Engineer: The site on this Pelagibacteraceae single-stranded DNA-binding protein mixes exposed aromatic and aliphatic side chains with charges of both signs. How does an 87-residue minibinder cover the greasy patches while satisfying the polar groups between them?

The target is MAGSVNKVILLGNLGKDPDIRATTAGSRLASFSIATSTKYRNKDTQQLEDKTEWHRVVVFNDKLADICEKYLRKGSKIYIEGQLQTRKWTDNNGVDKYTTEVVIPNYSGVLTMLDTRSQSSVSDENNSNQLDSAADEAMGGSETSTAEQLDDDIPF

The starting binder is SIRRYIHYIEILLEVLAESDLEEDEDAAFWMYYLLDELERAAEAGLSREKLERYERFFRENIARRLPPKYAYLLKRFEKFFEKARAQ

This is the structural model for those sequences.
């Protein structure tokens, strides 16, 4: 039945170098985890803390997987569009388990590199000088979410 | 469509056949992914001929190389192929 939407948008940083698989037949796929963070105030300490969520991404698109191999590294900042997929499996003890991934399928999906210095690809935003940074913008937080935030604890 | 499942199955079979399964940190993840795609393809009407070809490839190139820690997964693949043959 028409009328459903399955679209996931993530903007965040890689936790480690992507897992790249290139076959002798010429096919390529990639997998990585991407971190997204929000800030909240801890009621007990009154301090701003980060709440980080990790998302597993699987790239079946050959061209985008090639980009992952060539350009993505631990800490790389990226924007993606993909599809949510949940798989059910039963472990050795008979316990049902569920794994959820964001899939970038063949011939669709979006993956865009957002390295702050490489952001010149958005040339029409040459107002980096105009980039509201002079207006006390909360964008100061964006630096804390860059590759310099080393988070080696990847849940999968 | 079944053509998409076939595409993913064939890539994953090749990937696992070329992986160092003892050292590959993600081997289990890809094996479960492959099993799920096989199950979906079977439900979508994958031909018996293709199922037999995939089983043979899996057995010859992947199963024989599986470390003992993946015996549970091997049983899952064997169960799938037995069920698929029995149709």
């Amino acid at each position: 039945m028409a009328g459903s939407v399955n679209k996931v948008i993530l903007l965040g940083n890689l936790g480690k170098d992507p897992d790249i698989r290139a076959t002798t037949a010429g096919s390529r796929l990639a997998s990585f985890s991407i971190a997204t963070s929000t800030k909240y105030r801890n009621k007990d300490t009154q301090q701003l803390e980060d709440k980080t969520e990790w998302h597993r991404v699987v790239v079946f698109n050959d061209k985008l997987a090639d980009i992952c191999e060539k350009y993505l590294r631990k800490g790389s900042k990226i924007y993606i569009e993909g599809q949510l997929q949940t798989r059910k499996w039963t472990d050795n003890n008979g316990v049902d388990k569920y794994t959820t991934e964001v899939v970038i399928p063949n011939y669709s999906g979006v993956l865009t590199m957002l390295d702050t210095r490489s952001q010149s690809s958005v040339s029409d935003e040459n107002n980096s000088n105009q980039l509201d940074s002079a207006a006390d913008e909360a964008m100061g937080g964006s630096e804390t979410s860059t590759a310099e935030q080393l988070d080696d604890d990847i849940p999968f | 469509s079944i053509r998409r499942y076939i595409h993913y199955i064939e890539i994953l079979l090749e990937v696992l056949a070329e992986s160092d399964l003892e050292e590959d940190e993600d081997a289990a993840f890809w094996m479960y992914y492959l099993l799920d795609e096989l199950e979906r393809a079977a439900e979508a009407g994958l031909s018996r001929e293709k199922l037999e070809r995939y089983e043979r490839f899996f057995r010859e190139n992947i199963a024989r190389r599986l470390p003992p820690k993946y015996a549970y997964l091997l049983k899952r693949f064997e169960k799938f192929f037995e069920k698929a043959r029995a149709q």

Analyst: Mainly with its first two helices. All structures and binding outcomes here are computed, not measured. Each trial makes replacements in the parent, the best binder so far.

Engineer: Does the E18D, D24N, F29S variant bind more or less avidly than the parent?

Analyst: Far less avidly, by prediction. The parent's E18 hydrogen-bonds to target T24, D24 pairs with target R21, and F29 rests against target R56, V58 and E101. The variant has no reliable modelled placement, so blame cannot be divided.

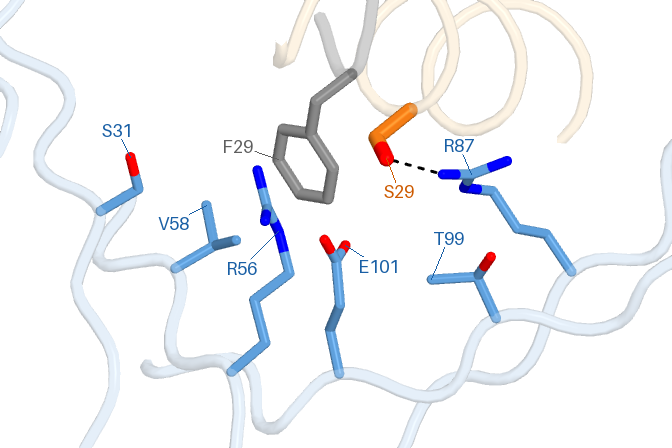
F29S is shown near target R56, V58 and E101, with the old side chain gray, the new one orange and target residues blue. Only one of the repeated predictions is pictured each time, with dashes for its possible hydrogen bonds; only those that persist from model to model count as bonds in the text.

Engineer: Is Y8L tolerated without loss of affinity?

Analyst: No, predicted affinity falls. Both side chains on helix 1 contact target F60, so a greasy contact alone seems insufficient. Tyrosine's reach or polar tip may matter.

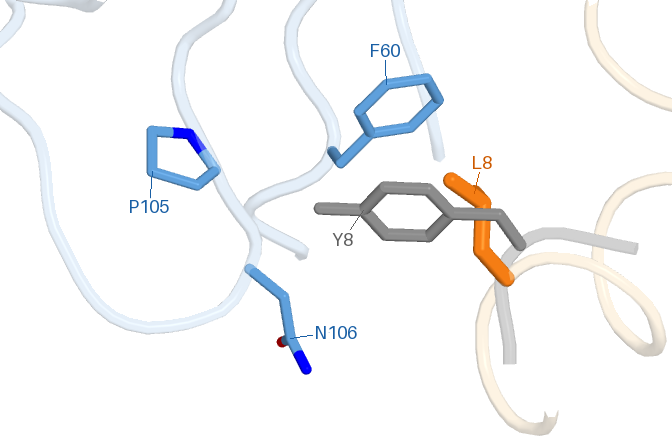
Y8L is shown with target F60, P105 and N106.

Engineer: Is R76W expected to increase affinity?

Analyst: No real change is expected. On helix 4, arginine grazes target T90, while tryptophan lies against it and hydrogen-bonds to its backbone. The added contact brings no evident benefit, and R76 stays.

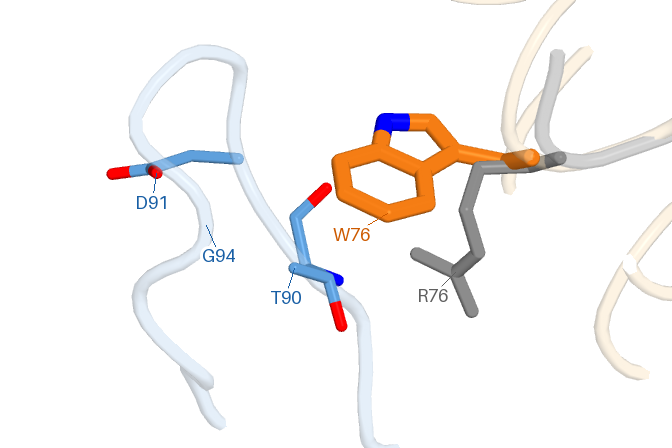
R76W is shown with target T90 and D91.

Engineer: Is Y32W likely to make the binder stickier?

Analyst: Yes, it is predicted to be stickier. This helix 2 residue keeps its contact with target W89 and now reaches T90, plausibly because the larger ring covers more surface. W32 enters the parent.

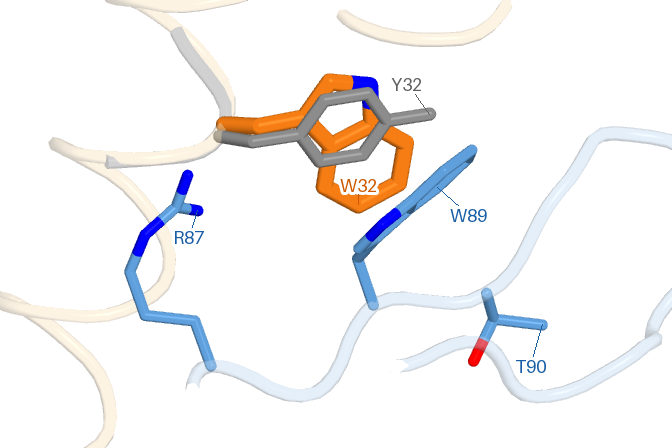
Y32W is shown with target R87, W89 and T90.

Engineer: Do E14R, D36A and R40Q enhance binding?

Analyst: No, predicted binding is about the same. Positions 14 and 40 lose hydrogen bonds to target S27 and the T86 backbone, while A36 still touches target R87. Binder W30 gains contacts, perhaps compensating. The parent stands.

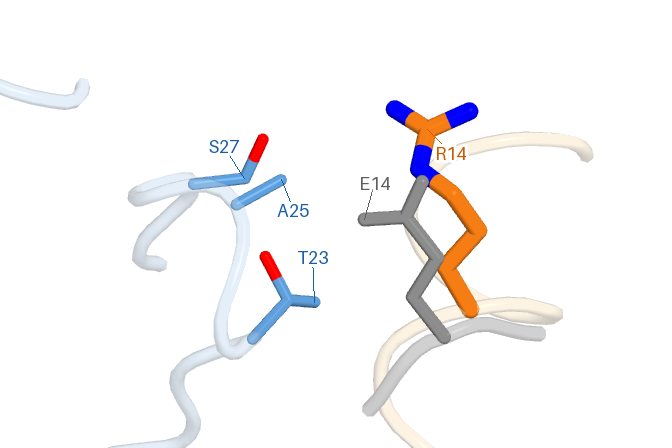
E14R is shown with target T23 and S27.

Engineer: If we make V15I, Y72H and L73I, do we lose affinity?

Analyst: No, predicted affinity holds level. I15 additionally reaches target T23, H72 hydrogen-bonds to target T90 and N92, and position 73 stays off the interface. Binder I11 loses target L29, and none of the three is kept.

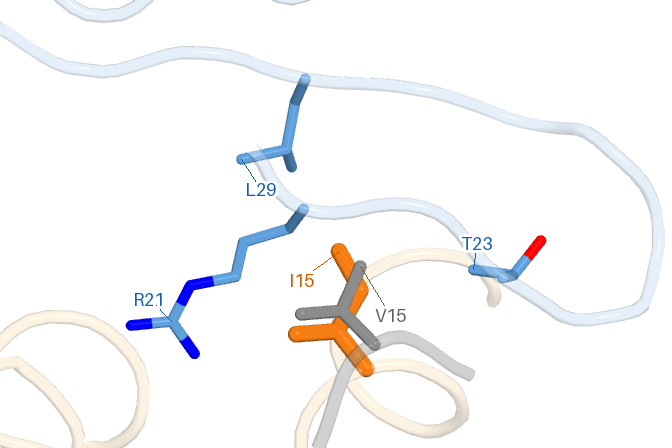
V15I is shown with target R21, T23 and L29.

Engineer: Does S19Q bind more or less avidly?

Analyst: About equally, as modelled. This loop position gives up its hydrogen bond to target R21, which appears dispensable, though new bonds to target T90 may offset it. S19 stays.

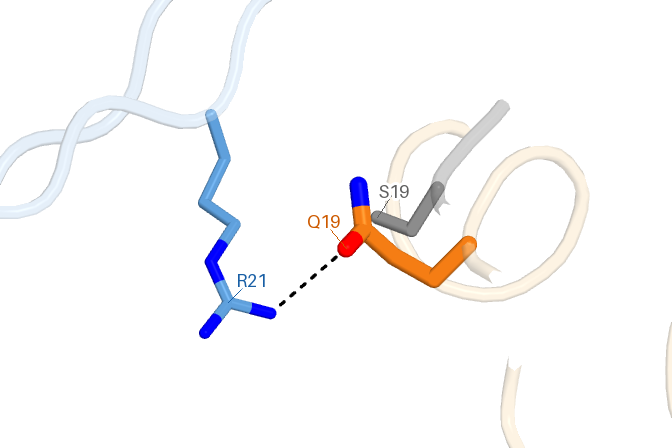
S19Q is shown with target R21.

Engineer: Are R4E, Y8R and Y72H tolerated?

Analyst: Yes, and predicted affinity improves greatly. Where R4 had no lasting contact, E4 meets target P105 and hydrogen-bonds to the N106 and Y107 backbone. R8 retains target F60, while H72 lets go of target N92. Binder R3 and H7 also engage, suggesting that the start of helix 1 becomes anchored. No single replacement can claim the gain, and all three carry forward.

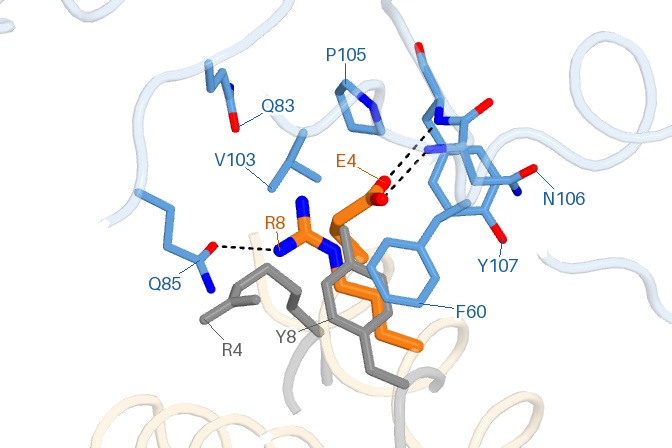
Y8R and R4E are shown with target F60, P105, N106 and Y107.

Engineer: Is D26M expected to increase affinity?

Analyst: No, little change is expected. Methionine contacts target D19 and F156, removing a like-charge pairing with D19 but also a salt bridge to target R21. Those effects may cancel, and the parent is unchanged.

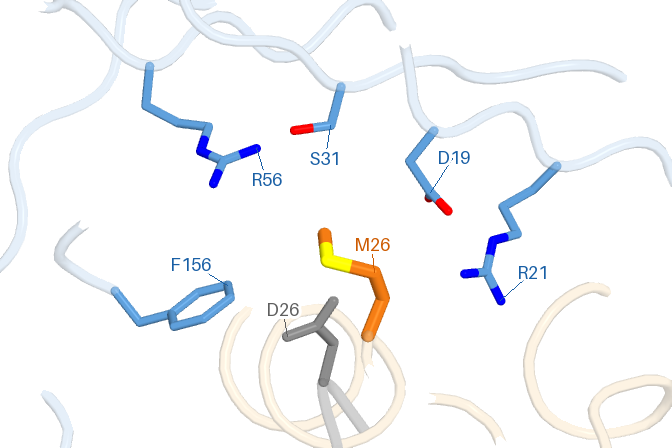
D26M is shown with target D19, R21 and F156.

Engineer: Are E4K, H7S and L12I likely to make it stickier?

Analyst: No, less sticky by prediction. K4 and S7 only brush target N106, losing their positions' backbone hydrogen bonds, while I12 preserves contact with target F60. A loosened helix 1 anchor is the likely explanation.

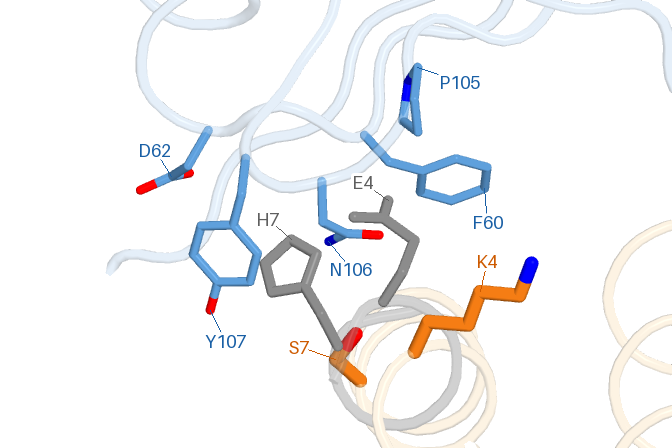
E4K and H7S are shown with target F60, N106 and Y107.

Engineer: Do D26M, A28Q and E37A enhance binding?

Analyst: Yes, predicted binding improves. M26 again lies against target D19, Q28 trades contact with target W89 for a light touch on N92, and A37 no longer skims target Q85. D26M alone was neutral, so the other replacements or the combination presumably matter, though the contacts do not show how. This becomes the parent.

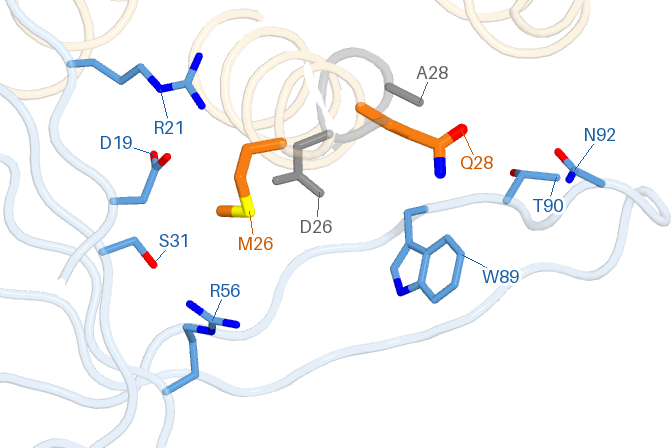
D26M and A28Q are shown with target D19, W89 and N92.

Engineer: If we make R8M, do we lose affinity?

Analyst: Yes, predicted affinity falls. Methionine keeps target F60 but cannot supply arginine's hydrogen bond to target Q85. Together with Y8L, this suggests that position 8 prefers a long side chain with a polar end.

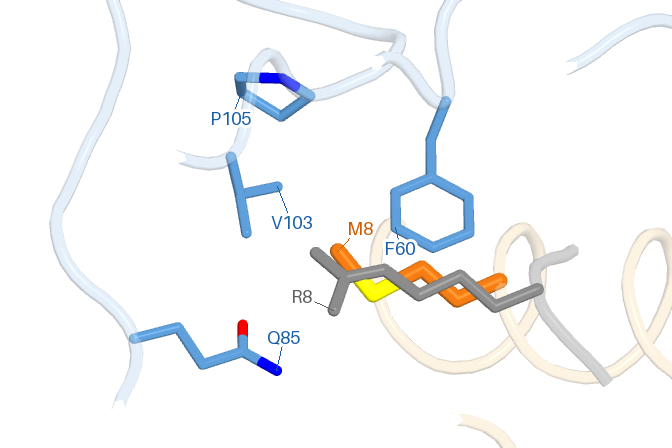
R8M is shown with target F60 and Q85.

Engineer: Does the R8M, E14I, R40D variant bind more or less avidly?

Analyst: Much less avidly, as computed. M8 again lacks the bond to target Q85, I14 still meets target T23, and D40 loses the bond to the target T86 backbone. The drop exceeds that of R8M alone, implicating the additions. R40Q appeared in a neutral trial, so the acidic charge may matter more than the missing bond.

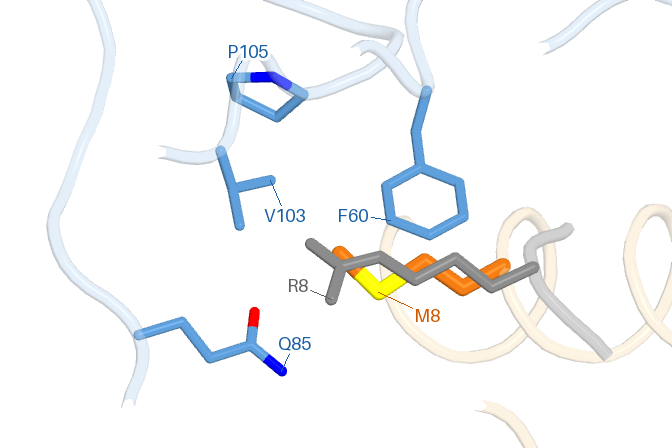
R8M is shown with target F60, Q85 and V103.

Engineer: Are H7T, L12F and D36T tolerated?

Analyst: No, the predicted loss is large. T7 hydrogen-bonds to target Y107 instead of the F60 backbone, F12 adds contact with target F60, and T36 loses the bond to target Q85. The new contacts apparently cannot replace the old ones.

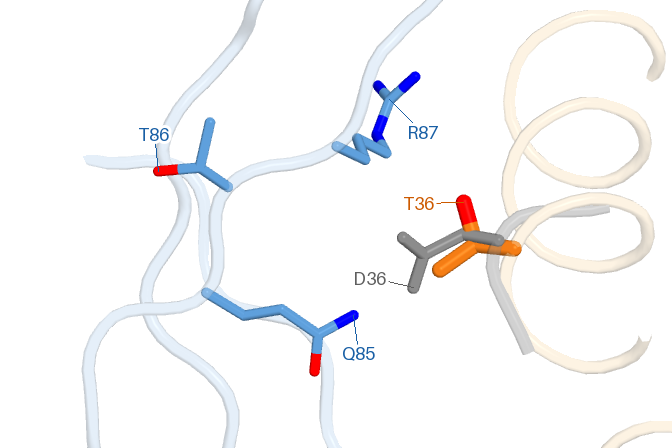
D36T is shown with target Q85, T86 and R87.

Engineer: Is D36G expected to increase affinity?

Analyst: No, a decrease is expected. Aspartate hydrogen-bonds to target Q85 and sits against R87, whereas glycine holds neither and may destabilize helix 2. Alanine kept R87 in an earlier neutral combination, so the charge itself may be optional.

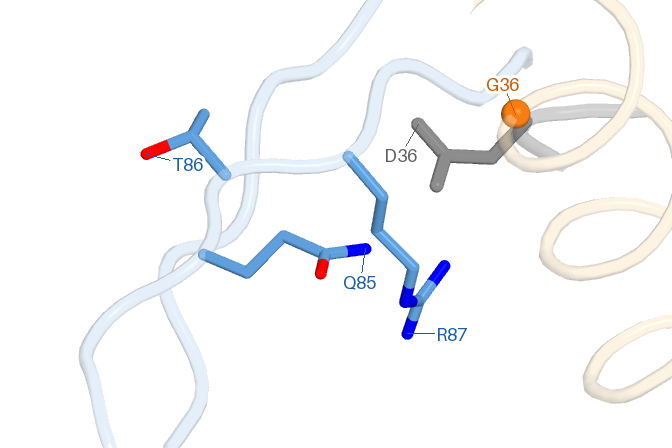
D36G is shown with target Q85 and R87.

Engineer: Are E18A, D24K and F29W likely to make it stickier?

Analyst: No, far less sticky in the prediction. A18 loses the hydrogen bond to target T24, and K24 puts a positive charge where aspartate paired with target R21. W29 exchanges target S31 and V58 for W89 and F156. Both trials altering these three positions fare badly, but neither isolates a cause.

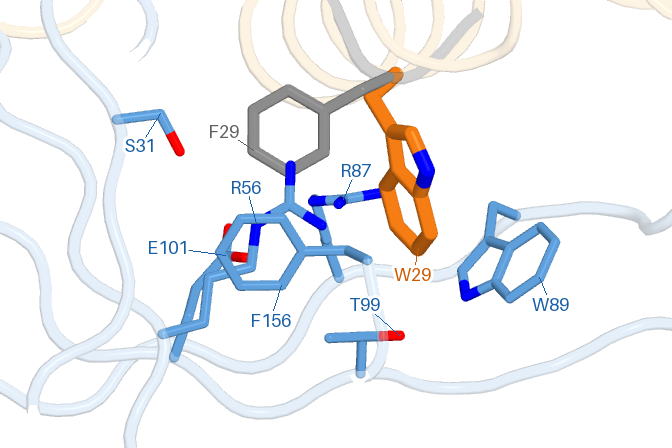
F29W is shown with target S31, R56, R87 and W89.

Engineer: Which design is best overall?

Analyst: The one carrying R4E, Y8R, D26M, A28Q, Y32W, E37A and Y72H, predicted to bind far better than the start.

Its sequence is SIREYIHRIEILLEVLAESDLEEDEMAQFWMWYLLDALERAAEAGLSREKLERYERFFRENIARRLPPKYAHLLKRFEKFFEKARAQ

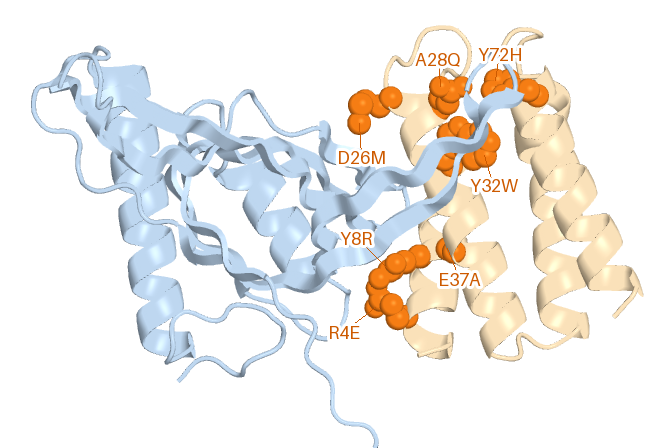
The final complex is shown with the target pale blue, the binder pale orange and side chains that differ from the start as orange spheres.

Engineer: What does this target want from a binder?

Analyst: The predictions favor an aromatic helix 2, with F29, W30 and Y33 around target V58 and tryptophan at 32 against target W89 and T90. On helix 1, they favor E4 and H7 bonding to the target backbone, and R8 spanning target F60 and Q85. Binder I11 and L12 cover target L29, while E18, D24, D36 and R40 provide polar links to target T24, R21, Q85 and T86, respectively.

Single replacements support W32 and argue against leucine or methionine at 8 and glycine at 36. Less certainly, because the evidence comes from combinations, the predictions disfavor lysine at 4, small residues at 7, aspartate at 40 and changing 18, 24 and 29 together.